# Mutating an antibody Fv against a Chloroflexota CBS domain-containing protein

Target, a CBS domain-containing protein from Chloroflexota: MKLELVKNWMTHDVITITPETTLPEAHKLMADYRIRRLPVVKNGHLVGIVTRGDIRGAEASDATSLSVWELNYLLSNLKIKEIMTHHPIVISQEANIDEAAQLMLENKISGLPVVDYHGELVGIITESDIFRIVVQAWREVSADNVM

Starting Fv: VH: EVQLVQSGPELKKPGASVKVSCKASGYTFTKYSLNWVRQAPGQGLEWMGWIRADTGEPTYADDFKGRFVFSLDTSVSTAYLQISSLKAEDTAVYYCERGGDAENWGQGTLVTVSS VL: DIQVTQSPSSLSASVGDRVTITCITSTDDYYVLNWYQQKPGKVPKLLISGATNLQPGVPSRFSGSGSGTDFTLTISSLQPEDVATYYCLQVDPDAYTFGQGTKVEIK

Computed backbone of the complex, before any changes:
């Protein structure tokens, strides 16, 4: 049974970065906006995704043998294209929410970039969006039962 | 309903210029890029480039850098293709096409360059 | 240097035949592959997006498959209305590239 379309619940104004964005810049954006993932775009097209875990993993792997100055220099120049997930799992804005939820469950991911048929990023949908739909639907059913 | 309506056919002499228009309706013009595609008579489709409607920034395919200029006027939801110094090999149908969740092509504009 | 090689350039088949058209791309980085149909005198029509996603209103006899650099459009049972030229399009963030086209005719 179809419930809702992705485009009705997705975030339209997505915070994004480019392949040339540095690791510290991406980390700061995640911290400032309290987000755990950033779509990577080039000319409006989705080219990758990076998570907070990806950034933390890259920071940890470089830390073991370097001076503080050498580490800061390397991290300041590390580009997101070098650590991002290429060919991320995506969804169409015309897909149903149950398809989005199933992709998140099957692939153990908490958010999906939403693309059009030219691969341009048009939004993002997350587990929080799925939970809001479920909570809203549950409240509507409970209200009808009381009435 | 999304529509892309292009200007009518053009007959030009070599060396002249032409400006093809593509008027969009039925959606928020600045949300989607517009592509330009050429098809010479009896030939295949060639992607010429796109213009980002939110920034006005064009991207051109290598073979279309130079004499071909994309522009737009957001106040009337219209994109333009201008071709300068027309040559006989520019004779073709020129399409505009919108990206997004639903495919839409303009009807095509035939440009004929003949002495 | 993105290249898209589409084959065959033309084919002729009988009604009911299975028809296969292939596209081979020179790179698999950052792209989407679409299939288009263009009937004589008409604008192109998107059949399949993202290699496998059949568009609304397209008959189920059309299907797409493939990943990486090798992609296939299949018509499981060719019909007279399928006479057209078919194009693949590689959608790359820097440039889009059409295949050369495959003209499909009925014997």
């Amino acid at each position: 049974m179809k419930l809702e379309l992705v485009k009705n619940w997705m975030t339209h104004d997505v915070i994004t970065i480019t392949p040339e964005t540095t690791l510290p810049e991406a980390h700061k954006l995640m911290a400032d906006y309290r987000i755990r993932r950033l779509p990577v775009v080039k000319n409006g097209h989705l080219v990758g995704i990076v998570t907070r875990g990806d950034i933390r993993g890259a920071e940890a792997s470089d830390a073991t043998s370097l001076s503080v100055w050498e580490l800061n220099y390397l991290l300041s120049n590390l580009k997101i294209k070098e650590i991002m997930t290429h060919h991320p799992i995506v969804i169409s804005q015309e897909a149903n929410i149950d398809e989005a939820a199933q992709l998140m469950l099957e692939n153990k991911i908490s958010g999906l970039p939403v693309v059009d048929y030219h691969g341009e990023l048009v939004g993002i949908i997350t587990e929080s969006d799925i939970f809001r739909i479920v909570v809203q639907a549950w409240r509507e059913v409970s209200a009808d039962n009381v009435m | 309903e999304v529509q892309l309506v292009q200007s009518g056919p053009e007959l030009k002499k070599p060396g002249a210029s032409v400006k093809v228009s593509c008027k969009a309706s039925g959606y928020t013009f600045t949300k989607y890029s517009l592509n330009w595609v050429r098809q010479a008579p009896g030939q295949g489709l060639e992607w010429m480039g796109w213009i980002r409607a939110d920034t006005g920034e064009p991207t051109y395919a290598d073979d279309f850098k130079g004499r071909f200029v994309f522009s737009l006027d957001t106040s009337v939801s219209t994109a333009y293709l201008q071709i300068s110094s027309l040559k006989a090999e520019d004779t073709a149908v020129y399409y505009c096409e919108r990206g997004g969740d639903a495919e839409n092509w303009g009807q095509g504009t035939l440009v004929t360059v003949s002495s | 240097d993105i290249q898209v090689t589409q084959s065959p350039s033309s084919l002729s088949a009988s009604v009911g035949d299975r028809v296969t058209i292939t596209c081979i791309t020179s790179t698999d980085d950052y792209y989407v592959l679409n299939w288009y149909q263009q009937k004589p005198g008409k604008v192109p029509k998107l059949l399949i997006s993202g290699a496998t996603n059949l568009q609304p209103g397209v008959p189920s006899r059309f299907s797409g498959s493939g990943s990486g650099t090798d992609f296939t459009l299949t018509i499981s049972s060719l019909q007279p209305e399928d006479v057209a030229t078919y194009y693949c399009l590689q959608v790359d963030p820097d440039a889009y590239t059409f295949g050369q086209g495959t003209k499909v005719e009925i014997k």

The starting site centred on the target's Asp116–Glu120 loop, with Lys42–Val47 and His86 forming one flank and Lys7, Gln93 and Glu94 another. All structures and binding outcomes here came from a prediction model, and none was measured.

Binder residues carry H: (heavy) or L: (light), and target residues have no prefix. Numbering is sequential along each chain. The parent is the best design at each point.

## CDR-H3 and the light-chain loops

The first variant was H:p.Arg98Ile/H:p.Gly100Leu/L:p.Tyr31Phe/L:p.Pro93Met. The backbones of H:Arg98 and H:Gly100 had hydrogen-bonded to Tyr117 and Asp116, respectively. L:Tyr31 had grazed His87, while L:Pro93 lay against Lys42, His45 and Val47, its backbone bonded to Asn43. Predicted binding worsened. No reliable pose emerged, but leucine may not fit where glycine brought the backbone close to the target.

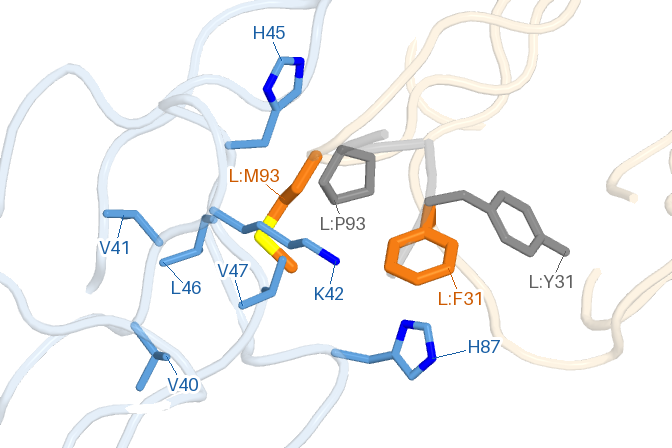
L:p.Pro93Met/L:p.Tyr31Phe on the parent's pose, with old side chains gray, new ones orange, and target residues including Lys42, His45 and His87 blue. Here and below, any dashes link polar atoms that lie close in one sampled model; a bond that most other predictions lack is treated as absent in the text.

In H:p.Ala102Leu/L:p.Val32Leu/L:p.Asp94Leu, leucines replaced two residues that had brushed Tyr117, along with L:Asp94, the salt-bridge partner of Lys42. Taken together, they appeared to disfavor modelled binding. The pose was uncertain, though losing that charge pair is a plausible cost.

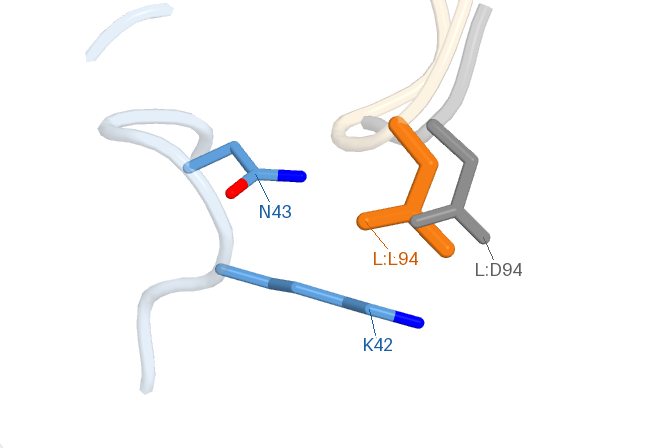
L:p.Asp94Leu on the parent's pose, beside Lys42 and Asn43.

H:p.Gly100Tyr/H:p.Asp101Lys changed the glycine bonded to Asp116 and an aspartate that had paired with Lys7 while lying against Gln93 and Glu94. The predicted effect was a reduction in binding, with no dependable pose. Lysine might suit Glu94 yet repel Lys7, and tyrosine might crowd the loop.

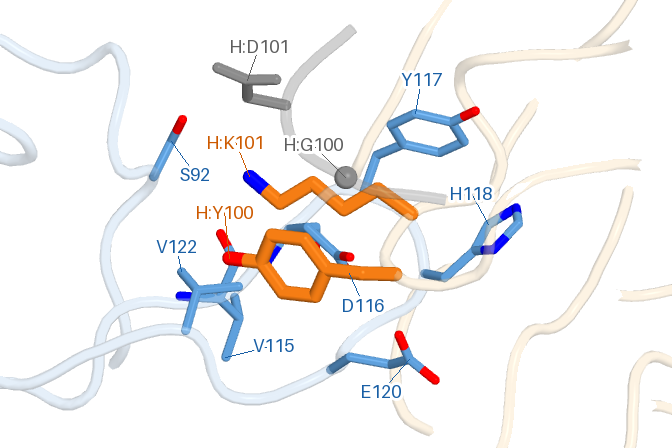
H:p.Gly100Tyr/H:p.Asp101Lys on the parent's pose, near Asp116, Tyr117 and His118.

Next came H:p.Glu103Asp/L:p.Tyr30Phe/L:p.Pro93Ala/L:p.Ala95Pro. H:Glu103 had rested on Tyr117, and L:Tyr30 on Val47, Met84 and His86, hydrogen-bonding to the last. L:Pro93 had met the Lys42 flank, and L:Ala95 had no steady partner. Impaired binding was predicted. Without a trustworthy pose, the contacts could not say why.

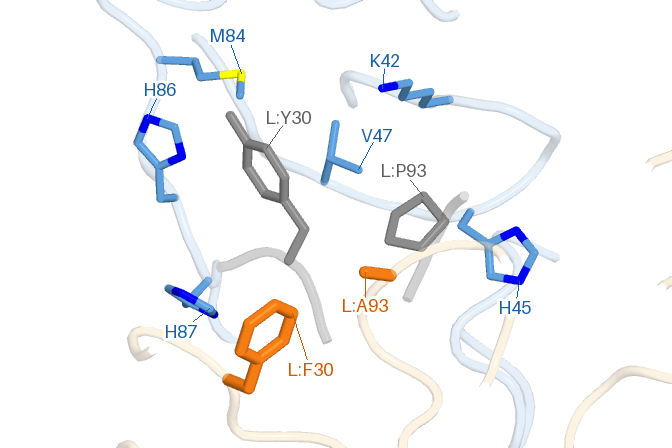
L:p.Tyr30Phe/L:p.Pro93Ala on the parent's pose, with His45, Val47 and His86.

## Around Tyr117, His118 and His45

H:p.Lys31Asp/H:p.Arg52Tyr/H:p.Glu103Ser/L:p.Val91Thr altered two glancing contacts, H:Lys31 with His12 and H:Arg52 with Asn43 and Gly44, and two firmer ones, H:Glu103 with Tyr117 and L:Val91 with His118. Computed binding worsened, and the placement was unclear. Removing two positive charges from a binder facing Glu120 may have contributed.

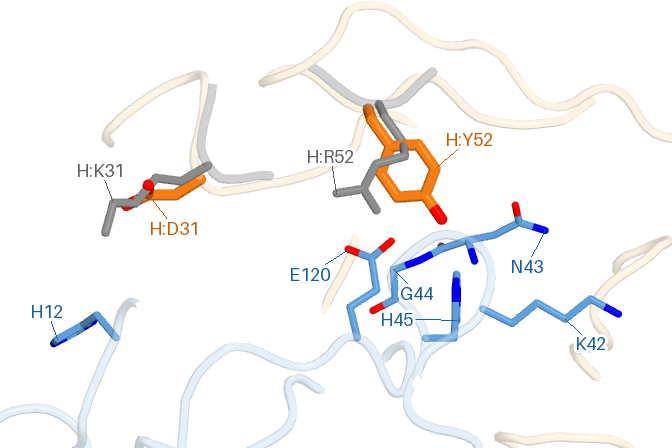
H:p.Arg52Tyr/H:p.Lys31Asp on the parent's pose, near His12, Asn43 and Glu120.

H:p.Glu97Ile/H:p.Asp101Arg/L:p.Val91His replaced, in order, a hydrogen-bond partner of Tyr117, the acid paired with Lys7 and the valine against His118. The set appeared to disfavor predicted binding. No pose was convincing, but isoleucine cannot make glutamate's hydrogen bond, and histidine may be too bulky beside His118.

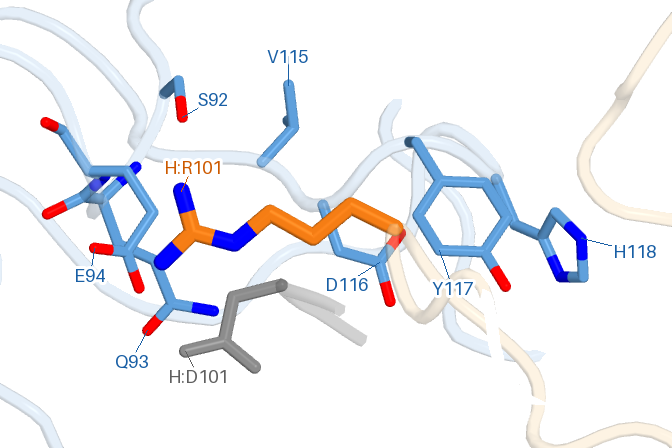
H:p.Asp101Arg on the parent's pose, with Gln93, Glu94 and Tyr117.

H:p.Glu97Ala/L:p.Tyr30Met/L:p.Pro93Tyr/L:p.Tyr96Ser revisited the partners of Tyr117, His86 and Val47. It also removed L:Tyr96, which had hydrogen-bonded to His45 and leaned on both His45 and His118. Against the parent, expected binding was reduced. The pose was unresolved, though serine is probably too short to span both histidines.

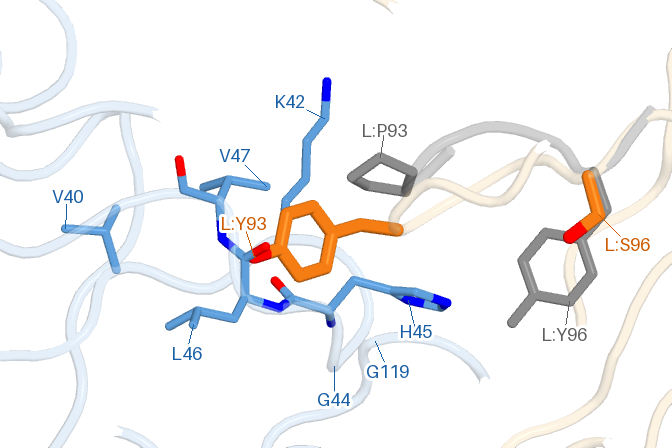
L:p.Pro93Tyr/L:p.Tyr96Ser on the parent's pose, beside Lys42, His45 and Val47.

H:p.Asp101His/L:p.Tyr31Ser/L:p.Tyr96Leu changed the Lys7 partner, the tyrosine skimming His87 and the tyrosine spanning the histidines. What followed was a predicted impairment, with no secure pose. Neither the salt bridge nor the hydroxyl bond to His45 was likely to survive.

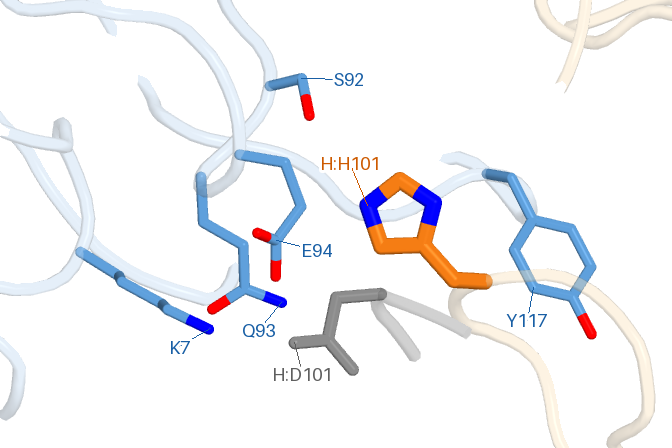
H:p.Asp101His on the parent's pose, near Lys7, Gln93 and Glu94.

## The light-chain face and neighbouring heavy-chain loops

In H:p.Ala53Pro/L:p.Tyr30Phe/L:p.Val32Phe/L:p.Pro93Ala, the old H:Ala53 had lacked a steady contact, and L:Val32 had only grazed Tyr117 and Gly119. L:Tyr30 and L:Pro93 had covered the flank from His86 to Lys42. Predicted binding improved, and this variant became the parent.

L:Phe32 settled against Val90, Val115 and Tyr117, while L:Ala93 touched Val47 and made a backbone hydrogen bond to His45. H:Pro53 and L:Phe30 had no steady partners. Elsewhere H:Trp47 reached His118 and H:Arg52 met Asn43 and Gly44, but the Lys7 salt bridge disappeared. An aromatic ring covering two valines is the likeliest explanation, since the L:30 and L:93 mutations had also appeared in a losing variant, but it was never tested alone.

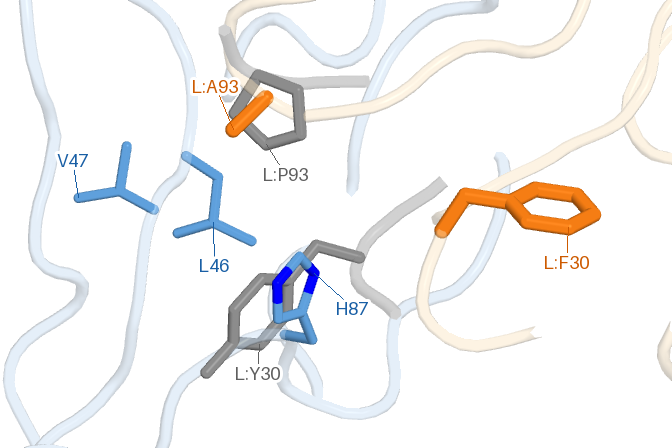
L:p.Pro93Ala/L:p.Tyr30Phe near Leu46, Val47 and His87, with the old binder laid onto the new pose.

L:p.Asn53Arg/L:p.Val91Thr/L:p.Asp92Asn followed. In the new parent, L:Asn53 had scarcely reached Ser92 and Glu99, L:Val91 had lain against His118, and L:Asp92 had hydrogen-bonded to His87. Together these mutations appeared to favor predicted binding strongly, and all were carried forward.

L:Arg53 lay along Ser92 and Ala95 and formed a salt bridge with Glu99. L:Thr91, about the size of valine, kept the His118 packing and added a hydrogen bond to its backbone. L:Asn92 merely brushed His45, and H:Arg52 gained a bond to the Asn43 backbone while losing a salt bridge with Glu120. The new polar contacts probably helped, although L:Thr91 had not rescued an earlier combination.

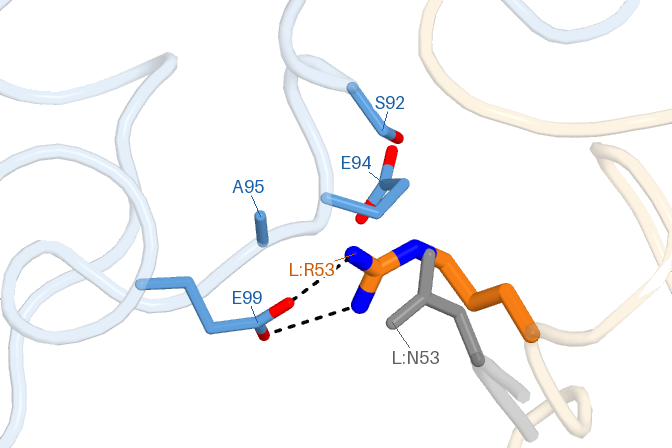
L:p.Asn53Arg with Ser92, Glu94, Ala95 and Glu99.

H:p.Arg98Thr/L:p.Tyr31His replaced an arginine that by now only grazed His118 and a tyrosine without a steady partner. The computed effect on binding was an improvement, making this the parent. H:Thr98 just skimmed Tyr117 and His118, and L:His31 made no lasting contact. H:Arg52 regained its salt bridge with Glu120, so the benefit may have been indirect.

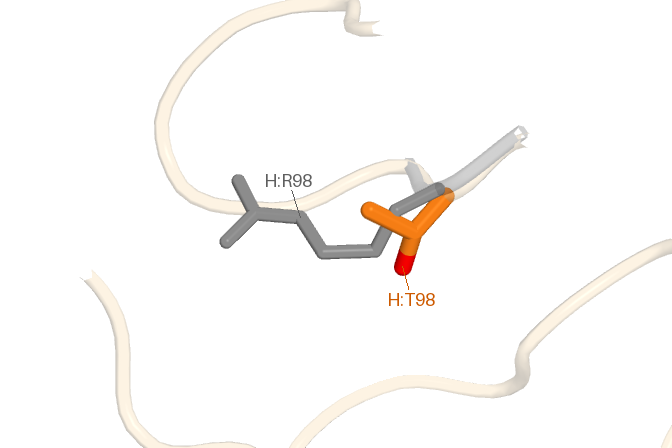
H:p.Arg98Thr, with no target residue near enough to draw.

## CDR-H1 and both CDR3 loops

The parent was then changed by H:p.Asn35Thr/L:p.Ala93Asp/L:p.Tyr96Gln. H:Asn35 had lightly touched His118, and L:Tyr96 had still spanned His45 and His118. L:Ala93 had sat against Lys42 and His45, its backbone bonded to Asn43. A large predicted impairment followed, with no reliable pose. Losing the aromatic ring and putting a charge into a close contact are both possible causes.

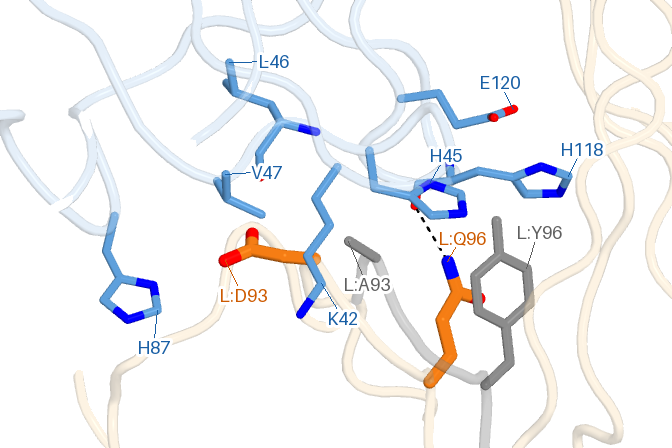
L:p.Ala93Asp/L:p.Tyr96Gln with Lys42, His45 and His118.

Before H:p.Lys31His/H:p.Tyr32Met/H:p.Gly99Ile/H:p.Asp101Asn, H:Lys31 had hydrogen-bonded to His12 and H:Tyr32 had rested on Val122. H:Gly99 had skimmed Asp116–His118, and H:Asp101 had grazed Lys7, Gln93 and Glu94. Modelled binding worsened sharply.

The His12 and Val122 contacts vanished, leaving H:His31 faintly touching Lys7, while H:Asn101 brushed Glu94. H:Ile99 gained packing against Tyr117, but H:Gly100 lost its backbone bond to Gln93. The added hydrophobic contact apparently could not repay those losses.

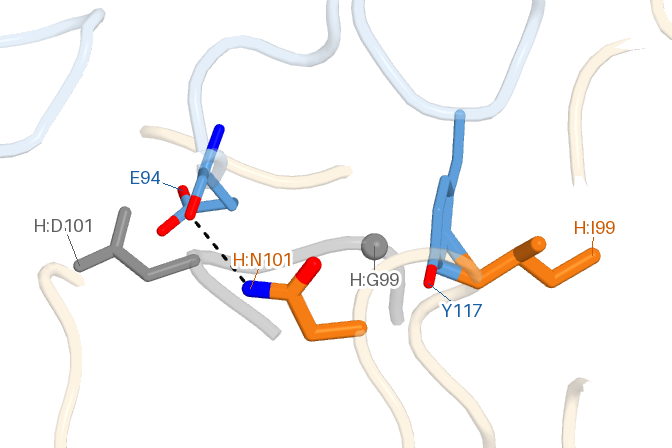
H:p.Asp101Asn/H:p.Gly99Ile near Glu94 and Tyr117, with the old binder laid onto the new pose.

H:p.Tyr32Gly/H:p.Ala102Gly/L:p.Thr91Tyr/L:p.Tyr96Thr replaced the Val122 partner, an alanine grazing Tyr117 and two residues holding His118. As a group, they appeared to disfavor predicted binding heavily. No pose could be trusted, but removing two contacting rings and crowding His118 with another could account for the result.

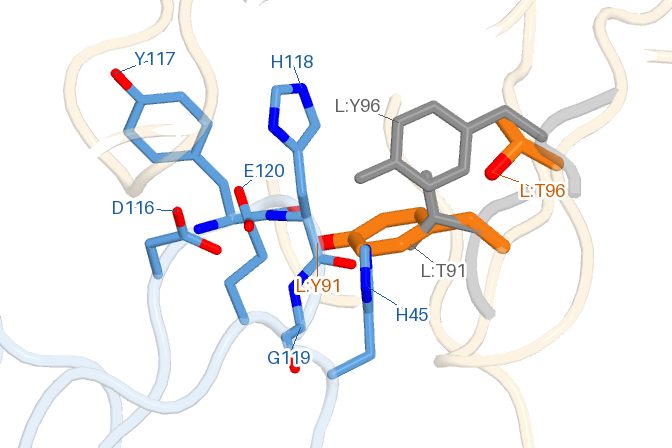
L:p.Thr91Tyr/L:p.Tyr96Thr on the parent's pose, beside His45, Tyr117 and His118.

## The whole interface

The best design was the parent completed by H:p.Arg98Thr/L:p.Tyr31His. It also carried H:p.Ala53Pro/L:p.Tyr30Phe/L:p.Val32Phe/L:p.Pro93Ala and L:p.Asn53Arg/L:p.Val91Thr/L:p.Asp92Asn. Its predicted binding was far better than the starting design's, and its interface was modelled with confidence.

Final Fv: VH: EVQLVQSGPELKKPGASVKVSCKASGYTFTKYSLNWVRQAPGQGLEWMGWIRPDTGEPTYADDFKGRFVFSLDTSVSTAYLQISSLKAEDTAVYYCETGGDAENWGQGTLVTVSS VL: DIQVTQSPSSLSASVGDRVTITCITSTDDFHFLNWYQQKPGKVPKLLISGATRLQPGVPSRFSGSGSGTDFTLTISSLQPEDVATYYCLQTNADAYTFGQGTKVEIK

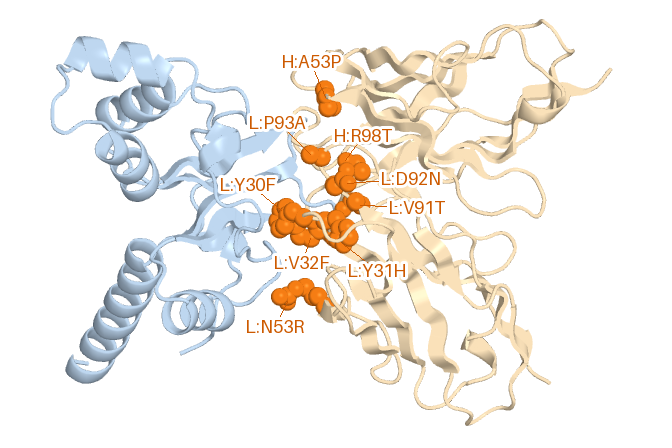
The final complex, with the target pale blue, the binder pale orange and side chains differing from the start as orange spheres.

The predictions favor surrounding the central loop with polar partners: H:Ser33 and H:Arg52 for Glu120, L:Asn34 for the Tyr117 backbone, and H:Glu97 and a compact L:Thr91 for His118. They favor aromatic rings nearby, with L:Tyr96 across His45 and His118, L:Phe32 over Val90 and Val115, and H:Tyr32 on Val122. At the edges they favor L:Arg53 opposite Glu99, L:Asp94 opposite Lys42, H:Lys31 reaching His12, and a small, neutral residue at L:93.

They disfavor variants that replace L:Tyr96 or H:Glu97, enlarge H:Gly99 or H:Gly100, or put a ring at L:91. Every variant replacing H:Asp101 also fared worse, even though its salt bridge was absent from the best design. Because mutations always came in groups, each preference at a single position remains an inference.